# A minibinder against a tail fiber assembly protein

The starting design is a helical minibinder of 72 residues that sits mainly on the C-terminal loop of its target, a tail fiber assembly protein. All structures and mutational effects described here come from computation, and none has been measured experimentally.

Target sequence: MKWNGDMWVDDPDAQRAKLVADATQHKTDLLNLADYKISILQDAVTYNLATDEESSMLESWRKFRVLVNRINENDPQNIIWPESPE

Starting design: DAFLRRLRKKLKGDVPPNELLQTFLNFLREYFGFSDDQLSIIKRFLRGFAEKHPKEFRKIIRSILEAFLAAQ

Predicted structure:
């Protein structure tokens, strides 16, 4: 057992690899979701069909995407995941 | 403000300590401009507090967030 900076663990190298892999997948999933939401909302804005709520949501998803892009998935213990707009 | 609306809704329910911690860290980023490096130091300290004193942690964090919301 080794101390990983937070708790005692049985296999710290395997635990770290899993945390990095999980964080990488989660980041990818969030970026794909954000790209999808932004694409739809941007189309509404582009064609002057957007409601005020849709325009506000577009800004929220764009801010979310910026924050997710900045996540360092190779330092998973220090990640603070931004809250989804939805 | 969408962040504040989501925060109000979340605080109406029973928020688990880990979720409450993440909520507070995102609040600090949003309104006080802390970097993620600064937030990770705060997270490490508060996680220890939340594990040892979960009821006190919840009371203190909720009080801070509710006071901020009332001032808005």
């Amino acid at each position: 057992m080794k101390w990983n900076g937070d708790m005692w663990v049985d296999d710290p190298d395997a635990q770290r690899a899993k945390l990095v892999a999980d964080a990488t997948q989660h980041k990818t999933d969030l970026l794909n979701l954000a790209d999808y939401k932004i694409s739809i909302l941007q189309d509404a804005v582009t064609y002057n069909l957007a409601t005020d709520e849709e325009s506000s949501m577009l800004e929220s998803w764009r801010k979310f995407r910026v924050l997710v892009n900045r996540i360092n998935e190779n330092d998973p213990q220090n990640i603070i995941w931004p809250e989804s707009p939805e | 403000d969408a962040f504040l609306r989501r925060l109000r809704k979340k605080l109406k329910g029973d928020v688990p300590p880990n979720e409450l911690l993440q909520t507070f860290l995102n609040f600090l980023r949003e309104y006080f401009g802390f970097s993620d490096d600064q937030l990770s130091i705060i997270k490490r300290f508060l996680r220890g507090f939340a594990e040892k004193h979960p009821k006190e942690f919840r009371k203190i964090i909720r009080s801070i967030l509710e006071a901020f919301l009332a001032a808005q």

On binder helix 1, Arg6 lies against target Pro85 and Lys10 pairs with target Glu83. On helix 2, Leu25 and Arg29 meet target Ile80, Arg29 also reaches target Leu67, Asn26 hydrogen-bonds to the backbone of target Trp81, and Glu30 pairs with target Lys63. On helix 3, Ser40 sits beside target Asn78 and Lys43 bonds to the backbone of target Ile79.

## Helices 2 and 3 along the target loop

Q22N shortens a helix 2 glutamine that only grazes target Ile79, Ile80 and Trp81. The mutation is predicted to benefit binding, and this mutant becomes the parent, the design on which further mutations are made and judged. Asn22 hydrogen-bonds to the Trp81 backbone, and binder Thr23 gains a bond to target Glu83. The shorter amide seems to fit the distance to the loop better.

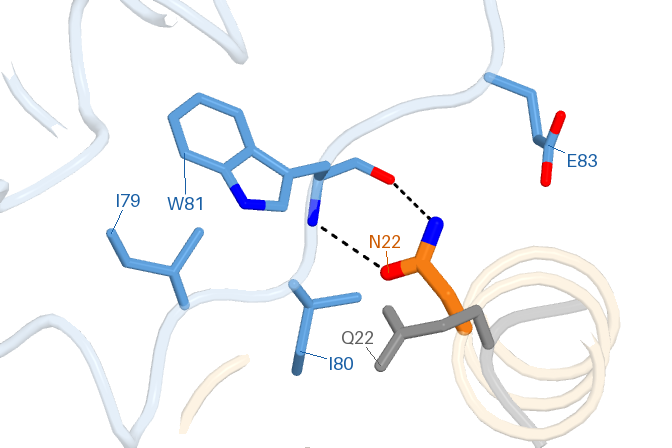
Q22N beside target Ile79, Ile80, Trp81 and Glu83, with the old side chain in gray, the new one in orange and target residues in blue. The close-ups each come from a single predicted structure, whose polar contacts are dashed; only those that persist from model to model count as bonds in the text.

S40T adds a methyl group to a serine in light contact with target Asn78 and Ile80. The prediction is essentially no change from the parent, so serine stays. Thr40 rests against Asn78, but the added contact apparently counts for little.

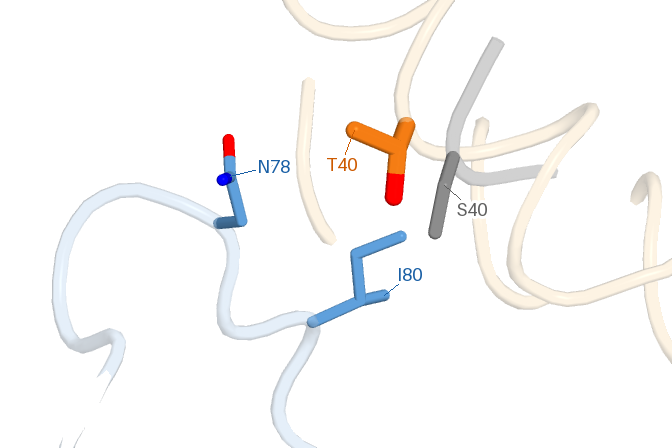
S40T beside target Asn78 and Ile80.

N22L+N26L replaces the asparagines that bond to the backbone of target Trp81, with Asn26 also touching target Pro82. The computed verdict is a severely impaired binder, with no reliable bound pose. Leucine side chains cannot hydrogen-bond, which may leave that backbone unsatisfied, though neither mutation can be blamed alone.

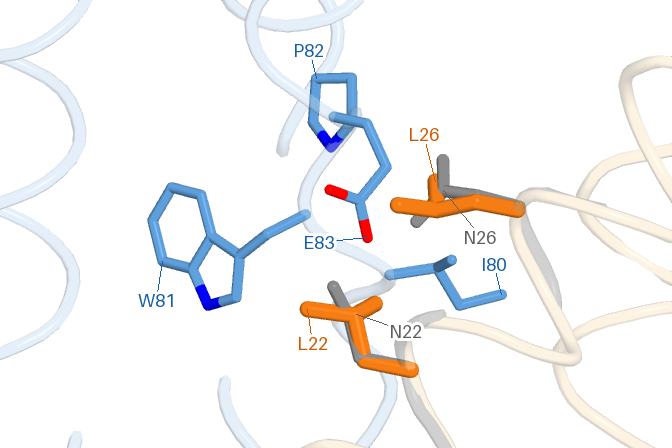
N22L+N26L laid onto the parent's pose, near target Ile80, Trp81, Pro82 and Glu83.

N22Y puts an aromatic ring in place of the amide bonded to target Trp81. It is expected to be about neutral for binding and is not kept. Tyr22 lies against target Ile80, while binder Lys43 loses its bond to target Ile79. In this parent, the new packing may offset the lost hydrogen bonds.

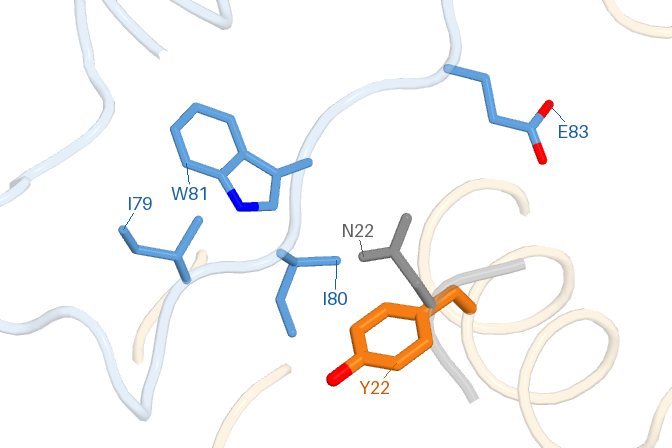
N22Y beside target Ile79, Ile80, Trp81 and Glu83.

L39T swaps a helix 3 leucine resting on target Ile80 for a smaller, polar residue. The prediction is a large regression, and the mutant cannot be placed on the target with confidence. Ile80 probably needs hydrophobic cover that threonine cannot give.

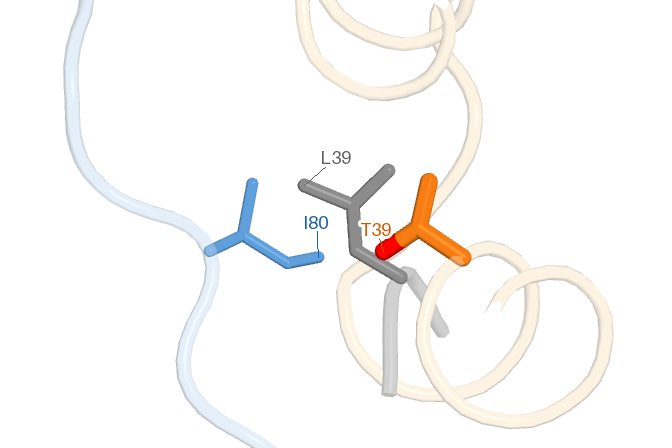
L39T beside target Ile80.

## Helix 1 and the binder's N-terminus

A2F enlarges an alanine that makes no consistent target contact. The computed verdict is a greatly improved binder, and it becomes the parent. Phe2 settles against Glu53, Ser56 and Met57 on a target helix. Binder Arg5 gains a salt bridge to Glu53, while binder Arg6 pairs with target Glu83 and bonds to the backbone of target Glu86. The ring plausibly extends the interface and steadies helix 1.

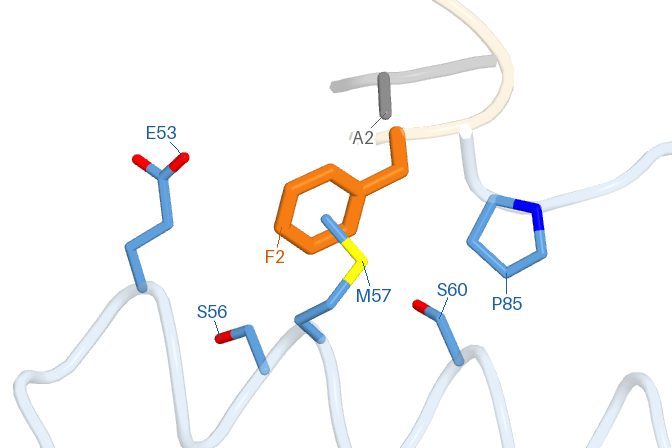
A2F beside target Glu53, Ser56, Met57, Ser60 and Pro85.

## The target loop from Gln77 to Trp81

K43L+R44K changes a lysine bonded to the backbone of target Gln77 and Ile79, and an arginine that just brushes target Asn78. The pair is predicted to help binding, and both are carried forward. Leu43 packs against Asn78, Lys44 remains peripheral, and binder Arg47 gains a hydrogen bond to Asn78, although binder Arg6 loses its salt bridge. A closer fit around Asn78 may explain the gain, but the credit cannot be divided.

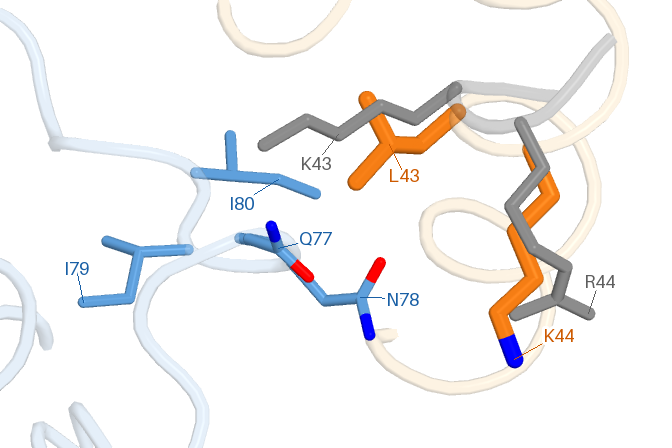
K43L+R44K beside target Gln77, Asn78, Ile79 and Ile80.

N22V substitutes a branched hydrocarbon for the asparagine that both bonds to and lies against target Trp81. Modelled binding falls far below the parent's. Val22 only skims target Ile80 and Trp81, and binder Thr23 loses its bond to target Glu83. A restored salt bridge from binder Arg6 and contact between binder Leu43 and Ile80 do not compensate. Valine seems to offer neither asparagine's hydrogen bond nor tyrosine's reach.

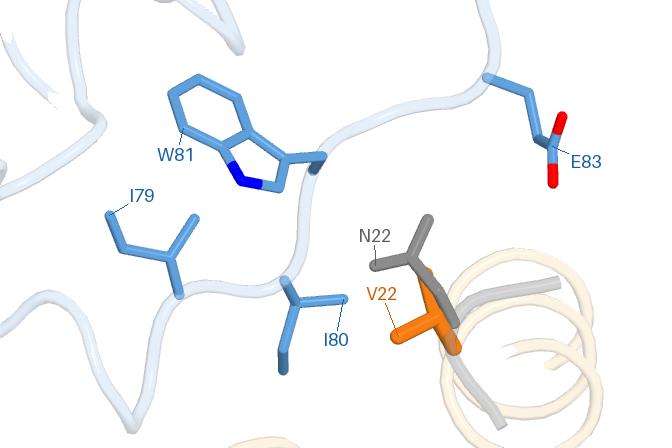
N22V beside target Ile79, Ile80, Trp81 and Glu83.

## Helix 1 between the target's helix and tail

F2L trades the ring on target Glu53, Ser56 and Met57 for an aliphatic side chain. The prediction is an impaired binder. Leu2 holds only Met57, and binder Arg5 loses its salt bridge to Glu53, suggesting that leucine is too small to span this surface.

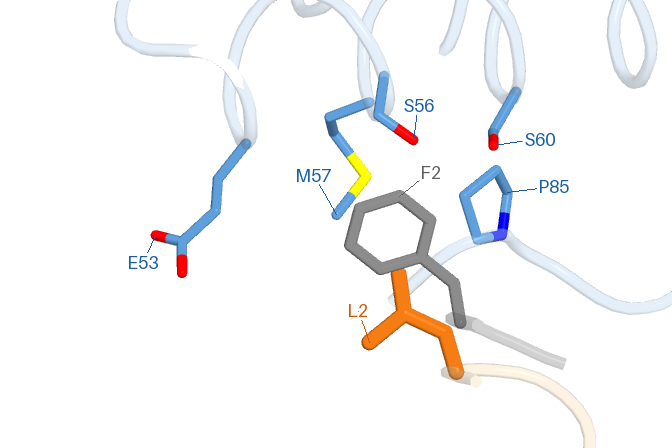
F2L beside target Glu53, Ser56, Met57, Ser60 and Pro85.

R6Y replaces an arginine that lies along target Pro85 and Glu86 and bonds to the backbone of target Ser84 and Glu86. It is expected to be strongly detrimental to binding. Tyr6 instead touches and hydrogen-bonds to target Glu83, which loses its salt bridge with binder Lys10. The acidic tail probably prefers a long, flexible cation.

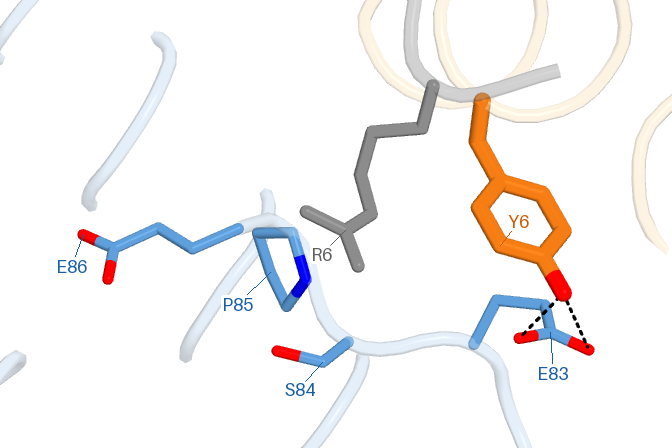
R6Y beside target Glu83, Ser84, Pro85 and Glu86.

## Helix 2 opposite target Leu67

R29V shortens the arginine that leans on target Leu67. The computed result is a steep regression, with no dependable pose from which to read contacts. Valine may simply lack the reach, though the positive charge is gone too.

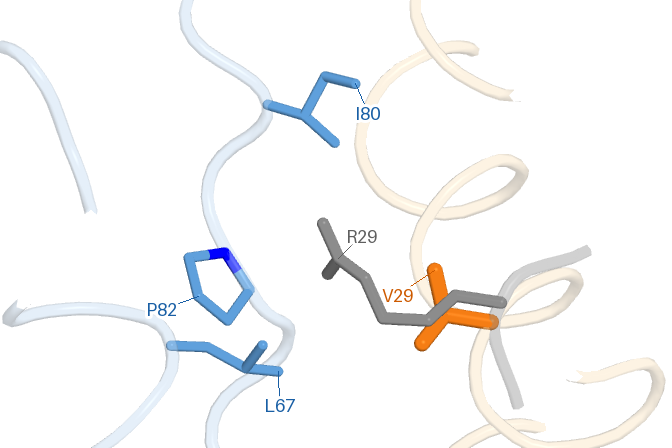
R29V laid onto the parent's pose, near target Leu67, Ile80 and Pro82.

R29L offers target Leu67 a larger hydrophobic partner in place of the same arginine. The verdict is again a much weaker predicted binder. Leu29 makes no lasting contact and binder Phe2 leaves the target helix, although binder Arg6 regains its salt bridge. Hydrophobicity alone apparently cannot replace arginine's length or charge.

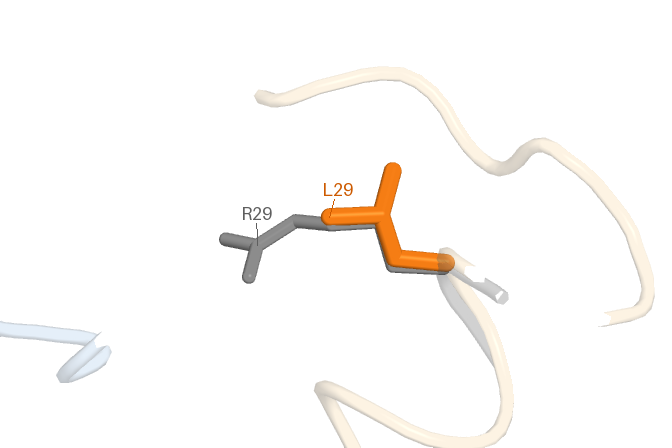
R29L with the parent laid onto the mutant's pose, and no target residue near enough to draw.

## Helix 3 around target Asn78

S40Q lengthens a serine that has no stable target contact in the current parent. The mutation is predicted to be beneficial and is carried forward. Gln40 hydrogen-bonds to the backbone of target Asn78, and binder Arg6 pairs with target Glu83 again. Glutamine probably reaches a backbone group that serine and threonine cannot.

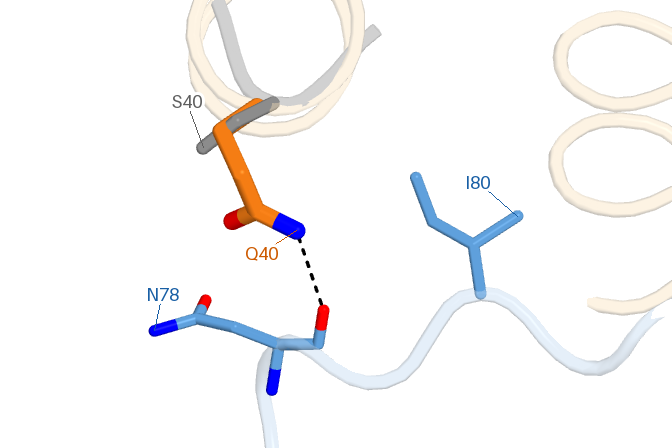
S40Q beside target Asn78 and Ile80.

R47H replaces the arginine hydrogen-bonded to target Asn78 and the backbone of target Gln77. Modelled binding drops sharply from the parent's. His47 makes no sustained contact, most likely because it is too short to reach the loop.

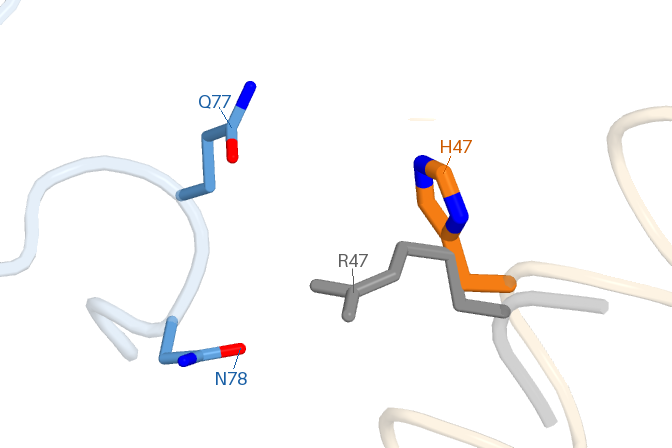
R47H beside target Gln77 and Asn78.

D36W places a bulky ring where aspartate has no regular target partner. The computed verdict is a poorer binder. Trp36 does reach target Ile80, but binder Phe2 slips off target Glu53 and Ser56, and binder Arg5 loses its salt bridge. The added bulk may shift the binder at helix 1's expense.

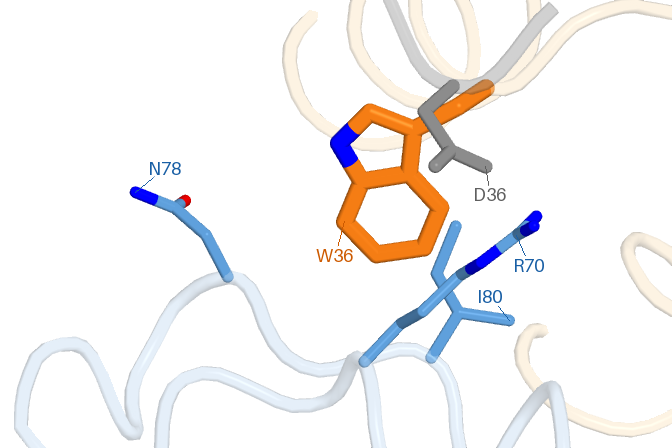
D36W beside target Arg70, Asn78 and Ile80.

## Across helices 1 and 2

F2M+R29Q alters both the ring on target Glu53, Ser56 and Met57 and the arginine on target Leu67. Together they are predicted to be very detrimental. Neither new side chain holds a contact, and binder Arg5 and Thr23 lose their polar links, though binder Arg6 finds the backbone of target Pro85. This agrees with earlier substitutions at both positions, without showing which costs more.

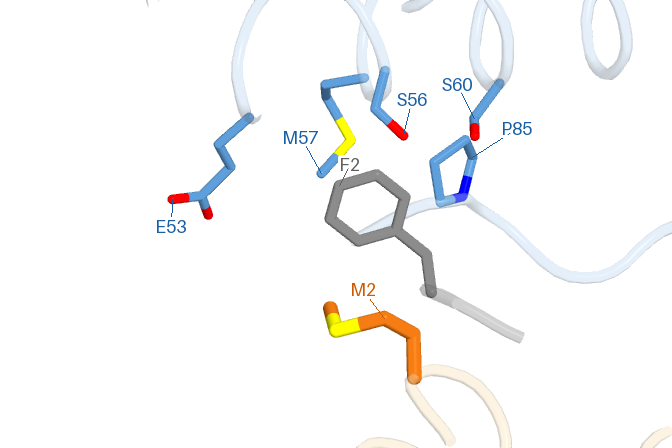
F2M, from F2M+R29Q, beside target Glu53, Ser56, Met57, Ser60 and Pro85.

N22Y returns on the current parent, again replacing the asparagine bonded to target Trp81. This time the prediction is a large regression. Tyr22 meets target Ile80 as before, joined by binder Leu43, but binder Arg6 loses its packing along target Ser84, Pro85 and Glu86. Perhaps the now broader interface cannot accommodate the ring without loosening elsewhere, so tolerance in one parent need not carry over to another.

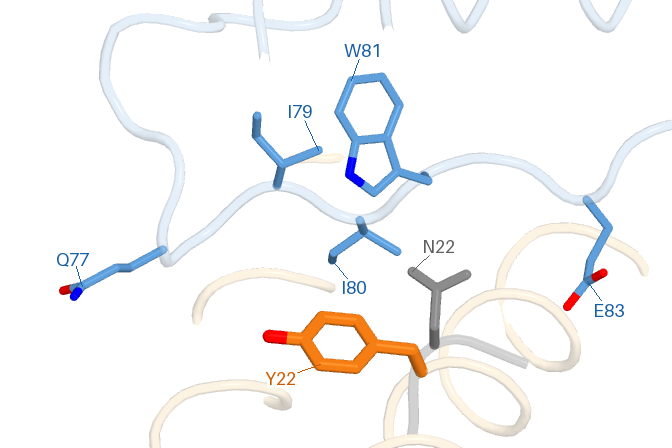
N22Y beside target Gln77, Ile79, Ile80, Trp81 and Glu83.

F3M exchanges a ring lying against target Glu83 for a flexible side chain. The computed verdict is a roughly equivalent binder, and the parent stays. Met3 keeps the contact, so an aromatic seems unnecessary here. Binder Phe2 moves from the target helix to target Glu83 and Pro85, and the contacts do not establish why that move costs so little.

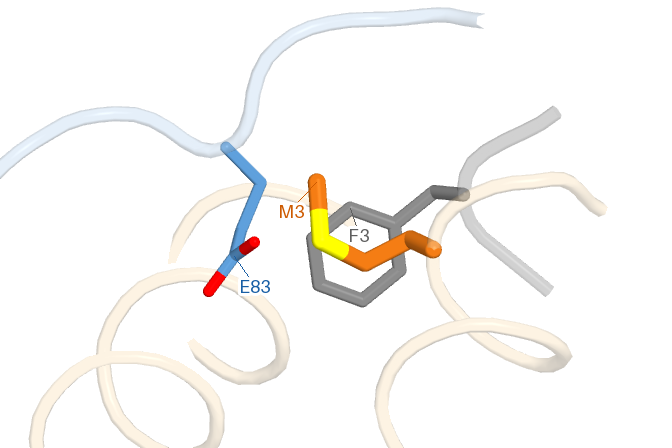
F3M beside target Glu83.

## The whole interface

The best design carries A2F+Q22N+S40Q+K43L+R44K. It is predicted to bind far better than the starting design, with a confidently modelled interface.

Final design: DFFLRRLRKKLKGDVPPNELLNTFLNFLREYFGFSDDQLQIILKFLRGFAEKHPKEFRKIIRSILEAFLAAQ

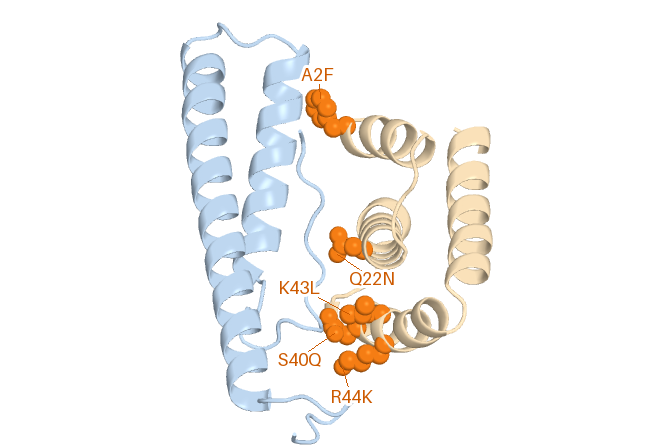
The final complex, with the target in pale blue, the binder in pale orange and side chains that differ from the start as orange spheres.

The predictions favor a binder that follows the target's C-terminal loop with polar side chains sized to reach its backbone: Asn22 and Asn26 at target Trp81, Gln40 at target Asn78, and Arg47 at target Gln77. They also favor hydrophobic cover for target Ile80, supplied by binder Leu25 and Leu39, and positive charge along the acidic tail, supplied by binder Arg6 and Lys10. Binder Leu43 fits against target Asn78, though it is tested only together with Lys44.

On the target's helical surface, the favored binder residues are a phenylalanine at position 2, over target Glu53, Ser56 and Met57, and an arginine at position 29, against target Leu67. The predictions argue against replacing the arginines at binder positions 6, 29 and 47, trading backbone-binding amides for hydrophobic groups, putting a small polar residue at position 39, or adding bulk at position 36 that gains a local contact while loosening helix 1.